A binder for this site on the Tistrella sulfurtransferase TusA family protein must cover nonpolar side chains on a loop and the adjoining helix while accommodating the charged lysines beside them.

Target sequence: MKPSADRFLDVTHDVCPMTFVKTKLMIGKMSGGQIGEVRLKAGEPLENVPRSVVELGHQIVDLSAETDTPDVWRLTFRIAGG

Starting minibinder: QNKKKKNKKEDENAKKFREFRKQFKKFVKEYIKEVAPDKADEAEKKIEEVFKEMPGEDIWAVAEKAVDIIEEILQ

Here is the predicted structure of the unmutated complex.
Amino acid sequence: MKPSADRFLDVTHDVCPMTFVKTKLMIGKMSGGQIGEVRLKAGEPLENVPRSVVELGHQIVDLSAETDTPDVWRLTFRIAGG
Amino acid sequence: QNKKKKNKKEDENAKKFREFRKQFKKFVKEYIKEVAPDKADEAEKKIEEVFKEMPGEDIWAVAEKAVDIIEEILQ
């Protein structure tokens, strides 16, 4: 069961590495234990953004394609600490 | 008559860098205006210097430097 997100970010209209920039800045506003969700496209963002979240020390909770837009994915992660 | 193949690869990299630069500049204006409007001019100036000083082909290094600058300004 996927937890409700405390913060949400849509980067489907951004090119890499702008996707990383926005994700890192959102994470910087969050506290340990909080849930973030990022809506991103398949391809470079799908490879790079989840990796960046893990490299920053946070936990991937879910990563799945949207049902009606399968080239778009939802990444859910939990901020370490707290 | 023209040497298009090599220029086409360089044009693609330059196009990616220009698009990132455009998106990032727009983001800085909107983001800093919202969270720290008194620092918006400083942020825009420092970010522009990063784009002038770093090679366009090292776009991830530019992104990491730019985020560090934003985080320092917002501390």

All structures and binding outcomes were computed, not measured. Each variant was compared with the baseline, the best design up to that point.

## Glutamine 23 to asparagine

The glutamine 23 to asparagine variant was expected to bind more tightly than the starting design. In binder helix 1, glutamine had hydrogen-bonded to the backbone of target His13 and Val15 and packed against Asp14 and Met18. Asparagine kept only Met18, but binder Phe20 and Phe27 gained target Val21, suggesting that the shorter side chain let nonpolar surfaces settle together. This became the baseline.

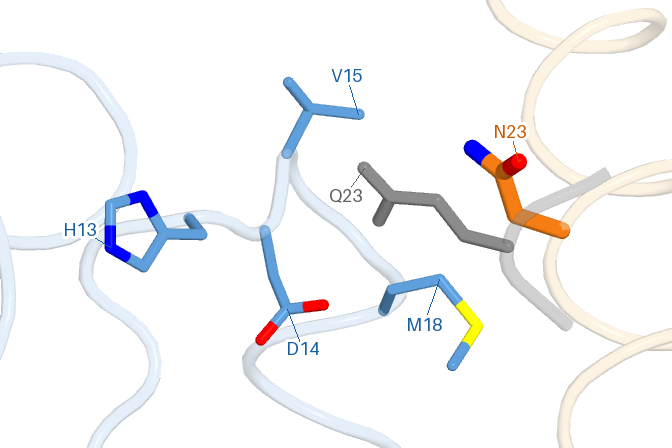
Binder glutamine 23 (gray) to asparagine (orange), with target His13, Asp14, Val15 and Met18 (blue). These views use one predicted model apiece and draw its polar contacts as dashes; the discussion ignores those that don't recur across predictions.

## Phenylalanine 24 to isoleucine

Tighter binding was computed for phenylalanine 24 to isoleucine in helix 1. Both residues packed against target Met18 and Val21, while contact with target Leu25 shifted from binder Tyr31 to Ile70. The smaller, branched side chain probably fitted better. It was carried forward with Asn23.

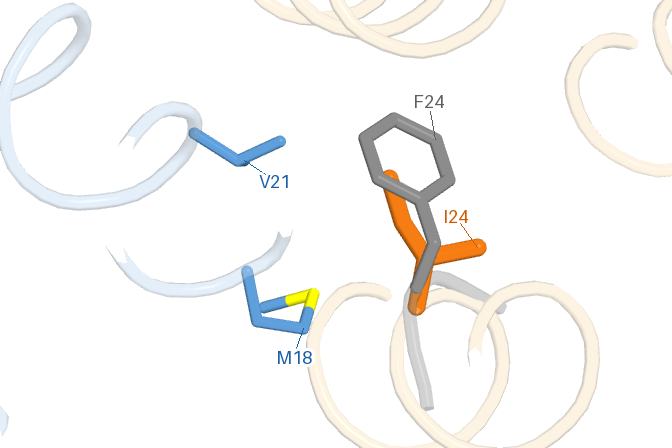
Phenylalanine 24 to isoleucine, with target Met18 and Val21.

## Methionine 54 to serine

When introduced, methionine 54 to serine had no appreciable predicted effect on binding. Neither residue at this loop position touched the target consistently, and the baseline stood.

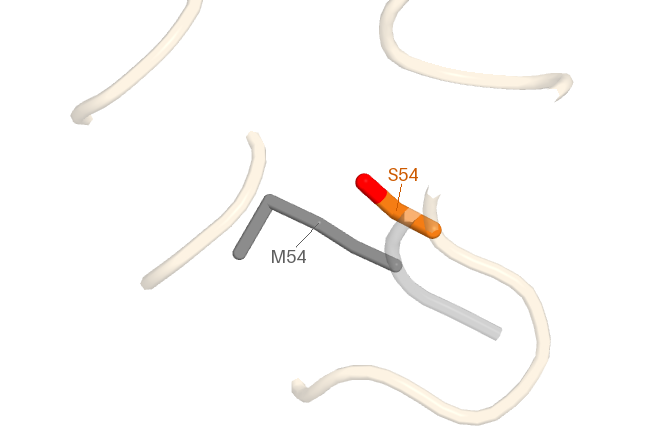
Methionine 54 to serine, with no target residue nearby.

## Valine 67 to lysine

Valine 67 to lysine, in helix 3, appeared highly detrimental to predicted binding. Valine had touched target Val21, Lys24 and Leu25, whereas lysine reached only Lys24. A positive charge probably suited neither the nonpolar patch nor the target's lysine. Valine was retained.

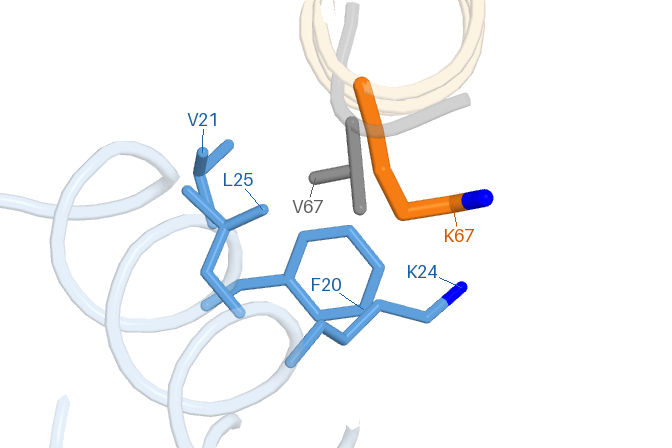
Valine 67 to lysine, with target Phe20, Val21, Lys24 and Leu25.

## Phenylalanine 27 to glutamate

With phenylalanine 27 changed to glutamate, the complex was predicted to form far less readily. From helix 1, the ring had spanned target Met18, Lys22 and Leu25. Glutamate formed a salt bridge with Lys22 but lost Leu25, and the ion pair apparently could not replace the nonpolar coverage. The variant was discarded.

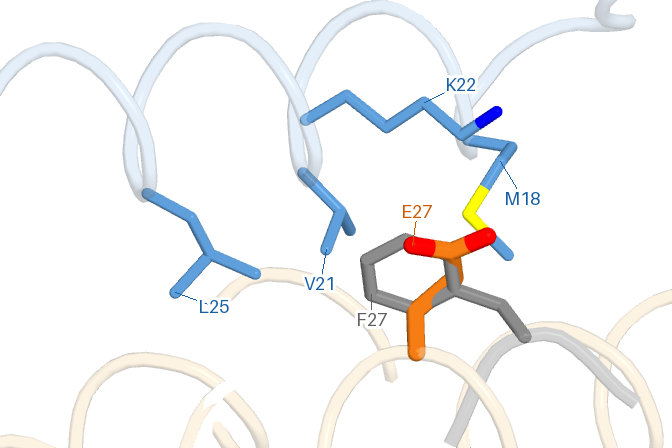
Phenylalanine 27 to glutamate, with target Met18, Val21, Lys22 and Leu25.

## Glutamate 64 to lysine

The glutamate 64 to lysine variant was expected to bind about as tightly as the baseline, which was kept. Both helix 3 residues lay against target Phe20, presumably through their methylene groups, regardless of charge.

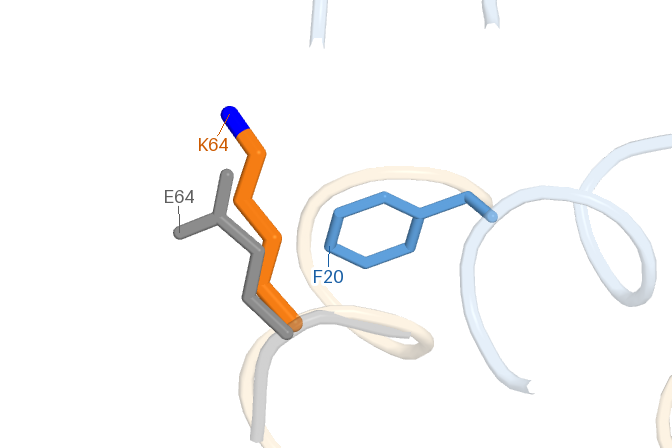
Glutamate 64 to lysine, with target Phe20.

## Phenylalanine 27 to leucine

Much weaker binding was computed for phenylalanine 27 to leucine. Leucine touched target Val21 and Leu25 but gave up Met18 and Lys22. Hydrophobicity alone seemed insufficient without the ring's reach, and phenylalanine stayed.

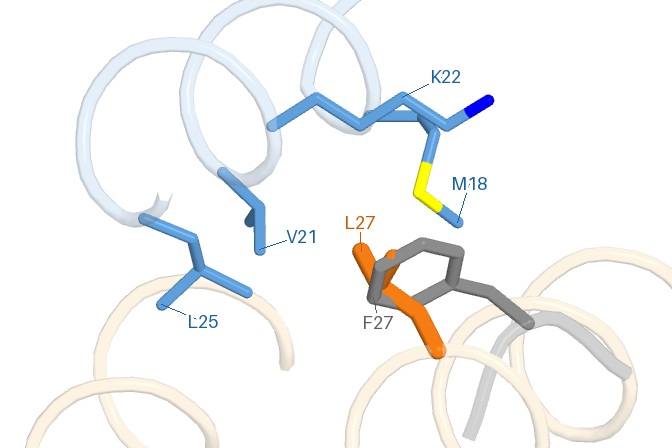
Phenylalanine 27 to leucine, with target Met18, Val21, Lys22 and Leu25.

## Phenylalanine 20 to tryptophan

Introduced into binder helix 1, phenylalanine 20 to tryptophan impaired predicted binding. Phenylalanine had covered target Pro17, Met18 and Val21. Tryptophan retained only Pro17, probably being too bulky to sit as closely, and was not adopted.

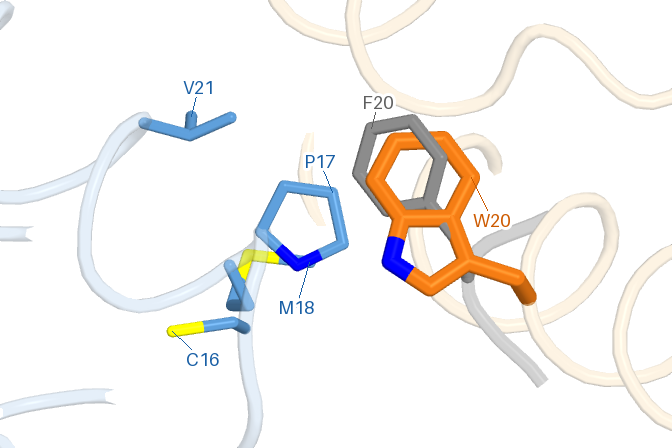
Phenylalanine 20 to tryptophan, with target Cys16, Pro17, Met18 and Val21.

## Isoleucine 24 to valine

Isoleucine 24 to valine appeared strongly detrimental to modelled binding. Valine kept target Met18 but lost Val21, and binder Phe20 lost both. Removing a single carbon apparently loosened the neighbouring packing too, so isoleucine remained.

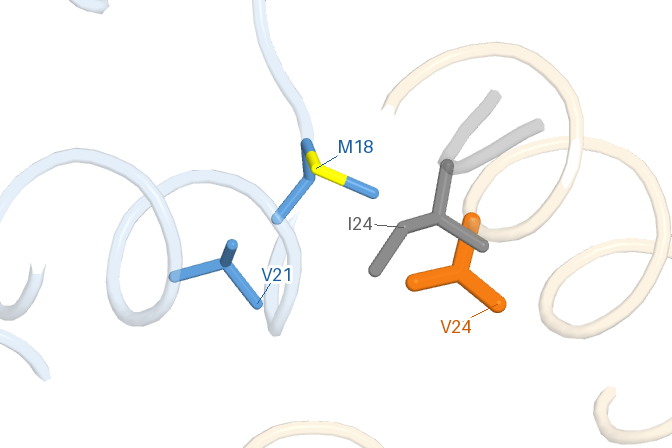
Isoleucine 24 to valine, with target Met18 and Val21.

## Valine 67 to tyrosine

With valine 67 changed to tyrosine, the complex was predicted to form less readily. Tyrosine held target Lys24 and Leu25 but lost Val21, while binder Ala63 left target Phe20. The ring may have propped helix 3 away from the surface. The baseline was unchanged.

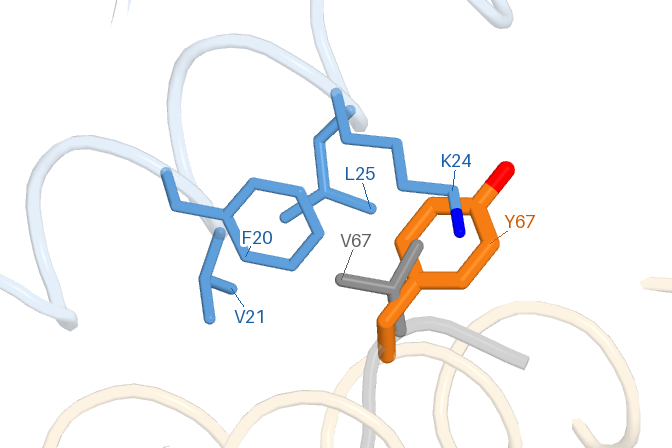
Valine 67 to tyrosine, with target Phe20, Val21, Lys24 and Leu25.

## Tyrosine 31 to aspartate

The tyrosine 31 to aspartate variant was expected to bind much like the baseline and did not replace it. From helix 1, tyrosine had hydrogen-bonded to target Lys29. Aspartate made no persistent contact, suggesting that this bond contributed little.

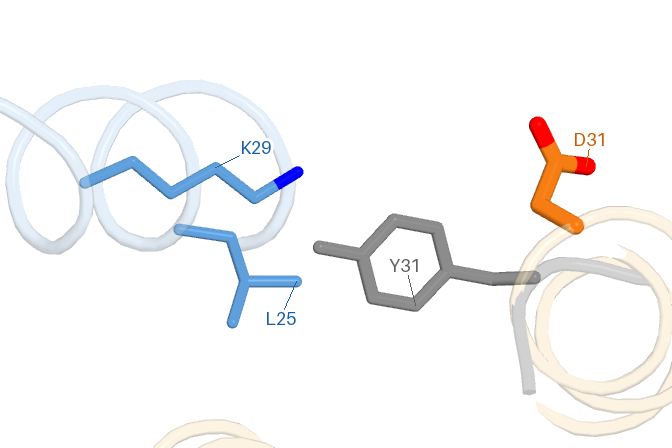
Tyrosine 31 to aspartate, with target Leu25 and Lys29.

## Phenylalanine 20 to tyrosine

Far weaker binding was computed for binder phenylalanine 20 to tyrosine. The ring's stable contacts with target Pro17, Met18 and Val21 all disappeared, plausibly because the added hydroxyl was costly to bury among nonpolar groups. The variant was dropped.

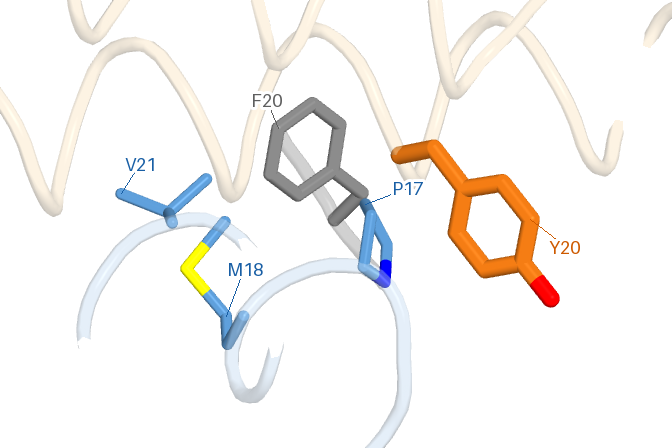
Phenylalanine 20 to tyrosine, with target Pro17, Met18 and Val21.

## Phenylalanine 27 to serine

Introducing phenylalanine 27 to serine severely impaired predicted binding. Serine kept target Met18 but lost Lys22 and Leu25, and binder Phe20 withdrew from target Met18 and Val21. The small polar residue probably left the patch uncovered, and it was not retained.

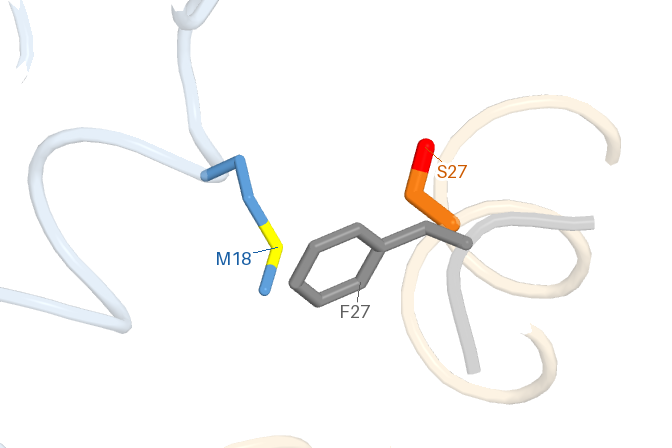
Phenylalanine 27 to serine, with target Met18 and the earlier binder superimposed on the new pose.

## Asparagine 2 to leucine

Asparagine 2 to leucine appeared inconsequential for predicted binding. At the start of helix 1, neither residue engaged the target steadily, and the baseline stood.

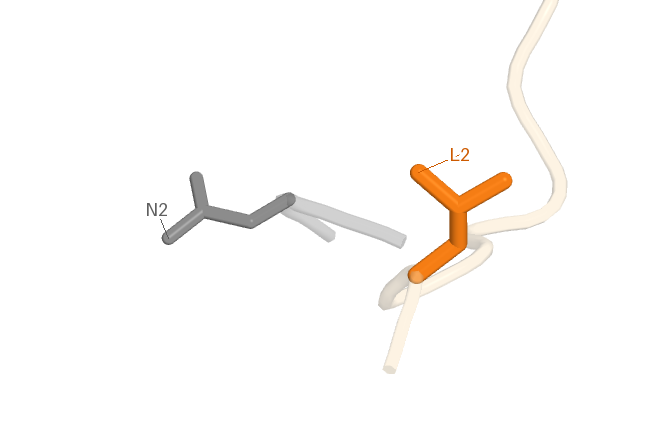
Asparagine 2 to leucine, with the earlier binder superimposed on the new pose and no target residue nearby.

## Tryptophan 60 to phenylalanine

With tryptophan 60 changed to phenylalanine, the complex was predicted to form about as readily. From helix 3, both residues contacted target Cys16, Pro17, Phe20 and Asn48, so the smaller ring seemed sufficient. The baseline kept tryptophan.

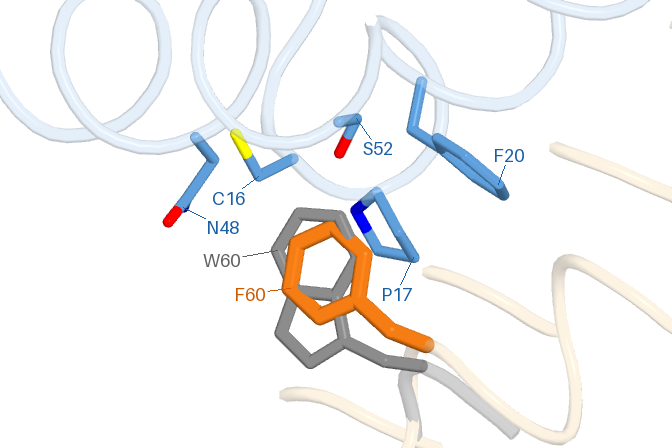
Tryptophan 60 to phenylalanine, with target Cys16, Pro17, Phe20, Asn48 and Ser52.

## Lysine 25 to phenylalanine

The lysine 25 to phenylalanine variant was expected to bind about as tightly as the baseline. Although adjacent to binder Ile24 in helix 1, neither residue made lasting target contact. Lysine stayed.

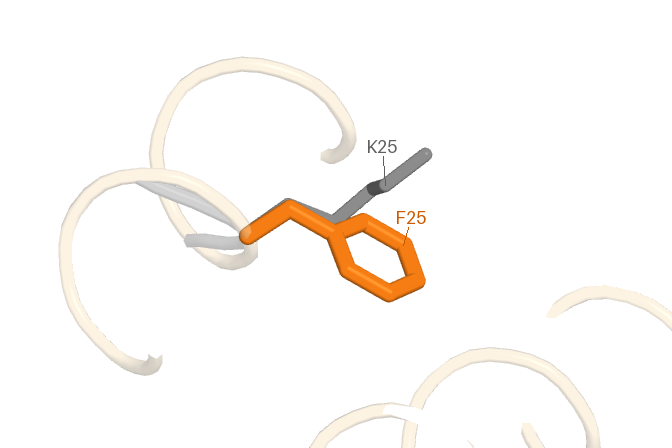
Lysine 25 to phenylalanine, with no target residue nearby.

## Asparagine 7 to proline

Essentially unaltered binding was computed for asparagine 7 to proline. Proline can disrupt helices, but this early helix 1 position lacked stable target contact in either form, which may explain the tolerance. It was not carried forward.

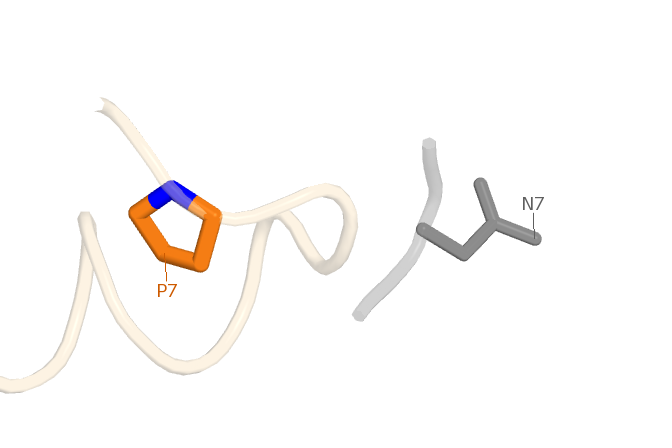
Asparagine 7 to proline, with the earlier binder superimposed on the new pose and no target residue nearby.

## Isoleucine 24 to tryptophan

When introduced, isoleucine 24 to tryptophan greatly impaired predicted binding. Tryptophan still touched target Met18 and Val21, although binder Asn23 lost target Met18. The contacts did not explain so large a decline, though crowding was a possible cause. Isoleucine was kept.

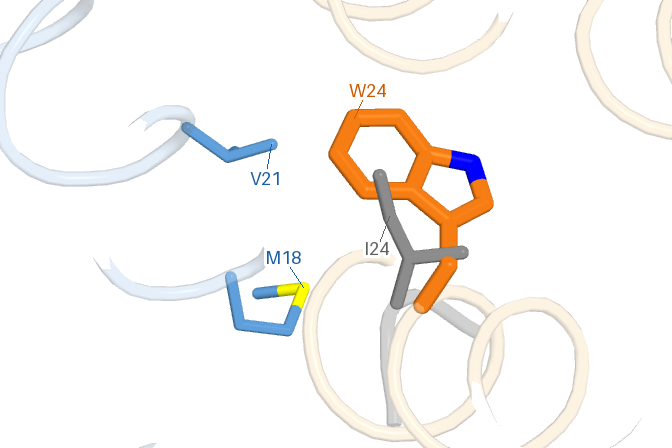
Isoleucine 24 to tryptophan, with target Met18 and Val21.

## Glutamate 71 to leucine

Glutamate 71 to leucine, in helix 3, appeared detrimental to predicted binding. Glutamate had only grazed target Lys24, Leu25 and Gly28, whereas leucine packed against Leu25, so the contacts left the decline unexplained. The baseline remained.

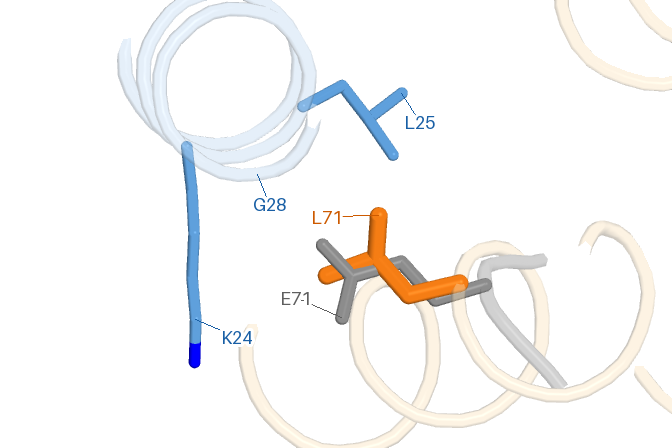
Glutamate 71 to leucine, with target Lys24, Leu25 and Gly28.

## Resulting design and site requirements

The best design combined glutamine 23 to asparagine with phenylalanine 24 to isoleucine. Its interface was modelled with confidence, and it was predicted to bind far better than the starting design.

Final sequence: QNKKKKNKKEDENAKKFREFRKNIKKFVKEYIKEVAPDKADEAEKKIEEVFKEMPGEDIWAVAEKAVDIIEEILQ

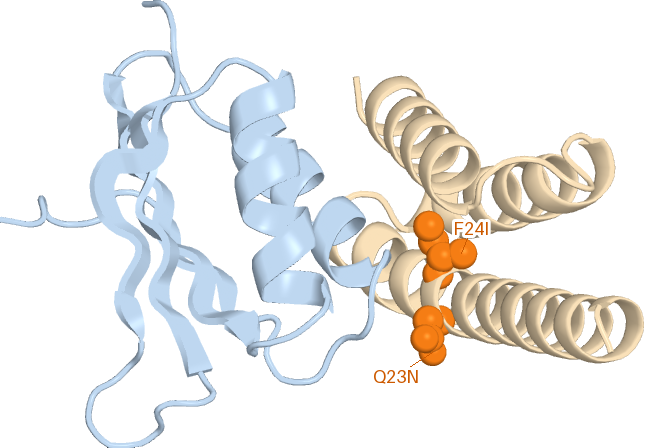
The final complex, with the target pale blue, the binder pale orange and the substituted side chains as orange spheres.

The predictions favored closely fitted nonpolar coverage of target Pro17, Met18, Val21 and Leu25, carried by binder positions 20, 24, 27 and 67. Among the residues tried, they preferred phenylalanine at 20 and 27, mid-sized isoleucine at 24 and compact valine at 67, with asparagine over glutamine at 23. Binder position 60 accepted either tryptophan or phenylalanine, and the substitutions at 31, 64 and positions outside the interface mattered little.

The predictions disfavored charged or hydroxyl-bearing residues in the nonpolar cluster, even when a salt bridge formed, and also leucine in place of binder Glu71. Size and shape counted alongside polarity: the changes to avoid were more bulk at binder positions 20, 24 and 67, and less at 24 and 27.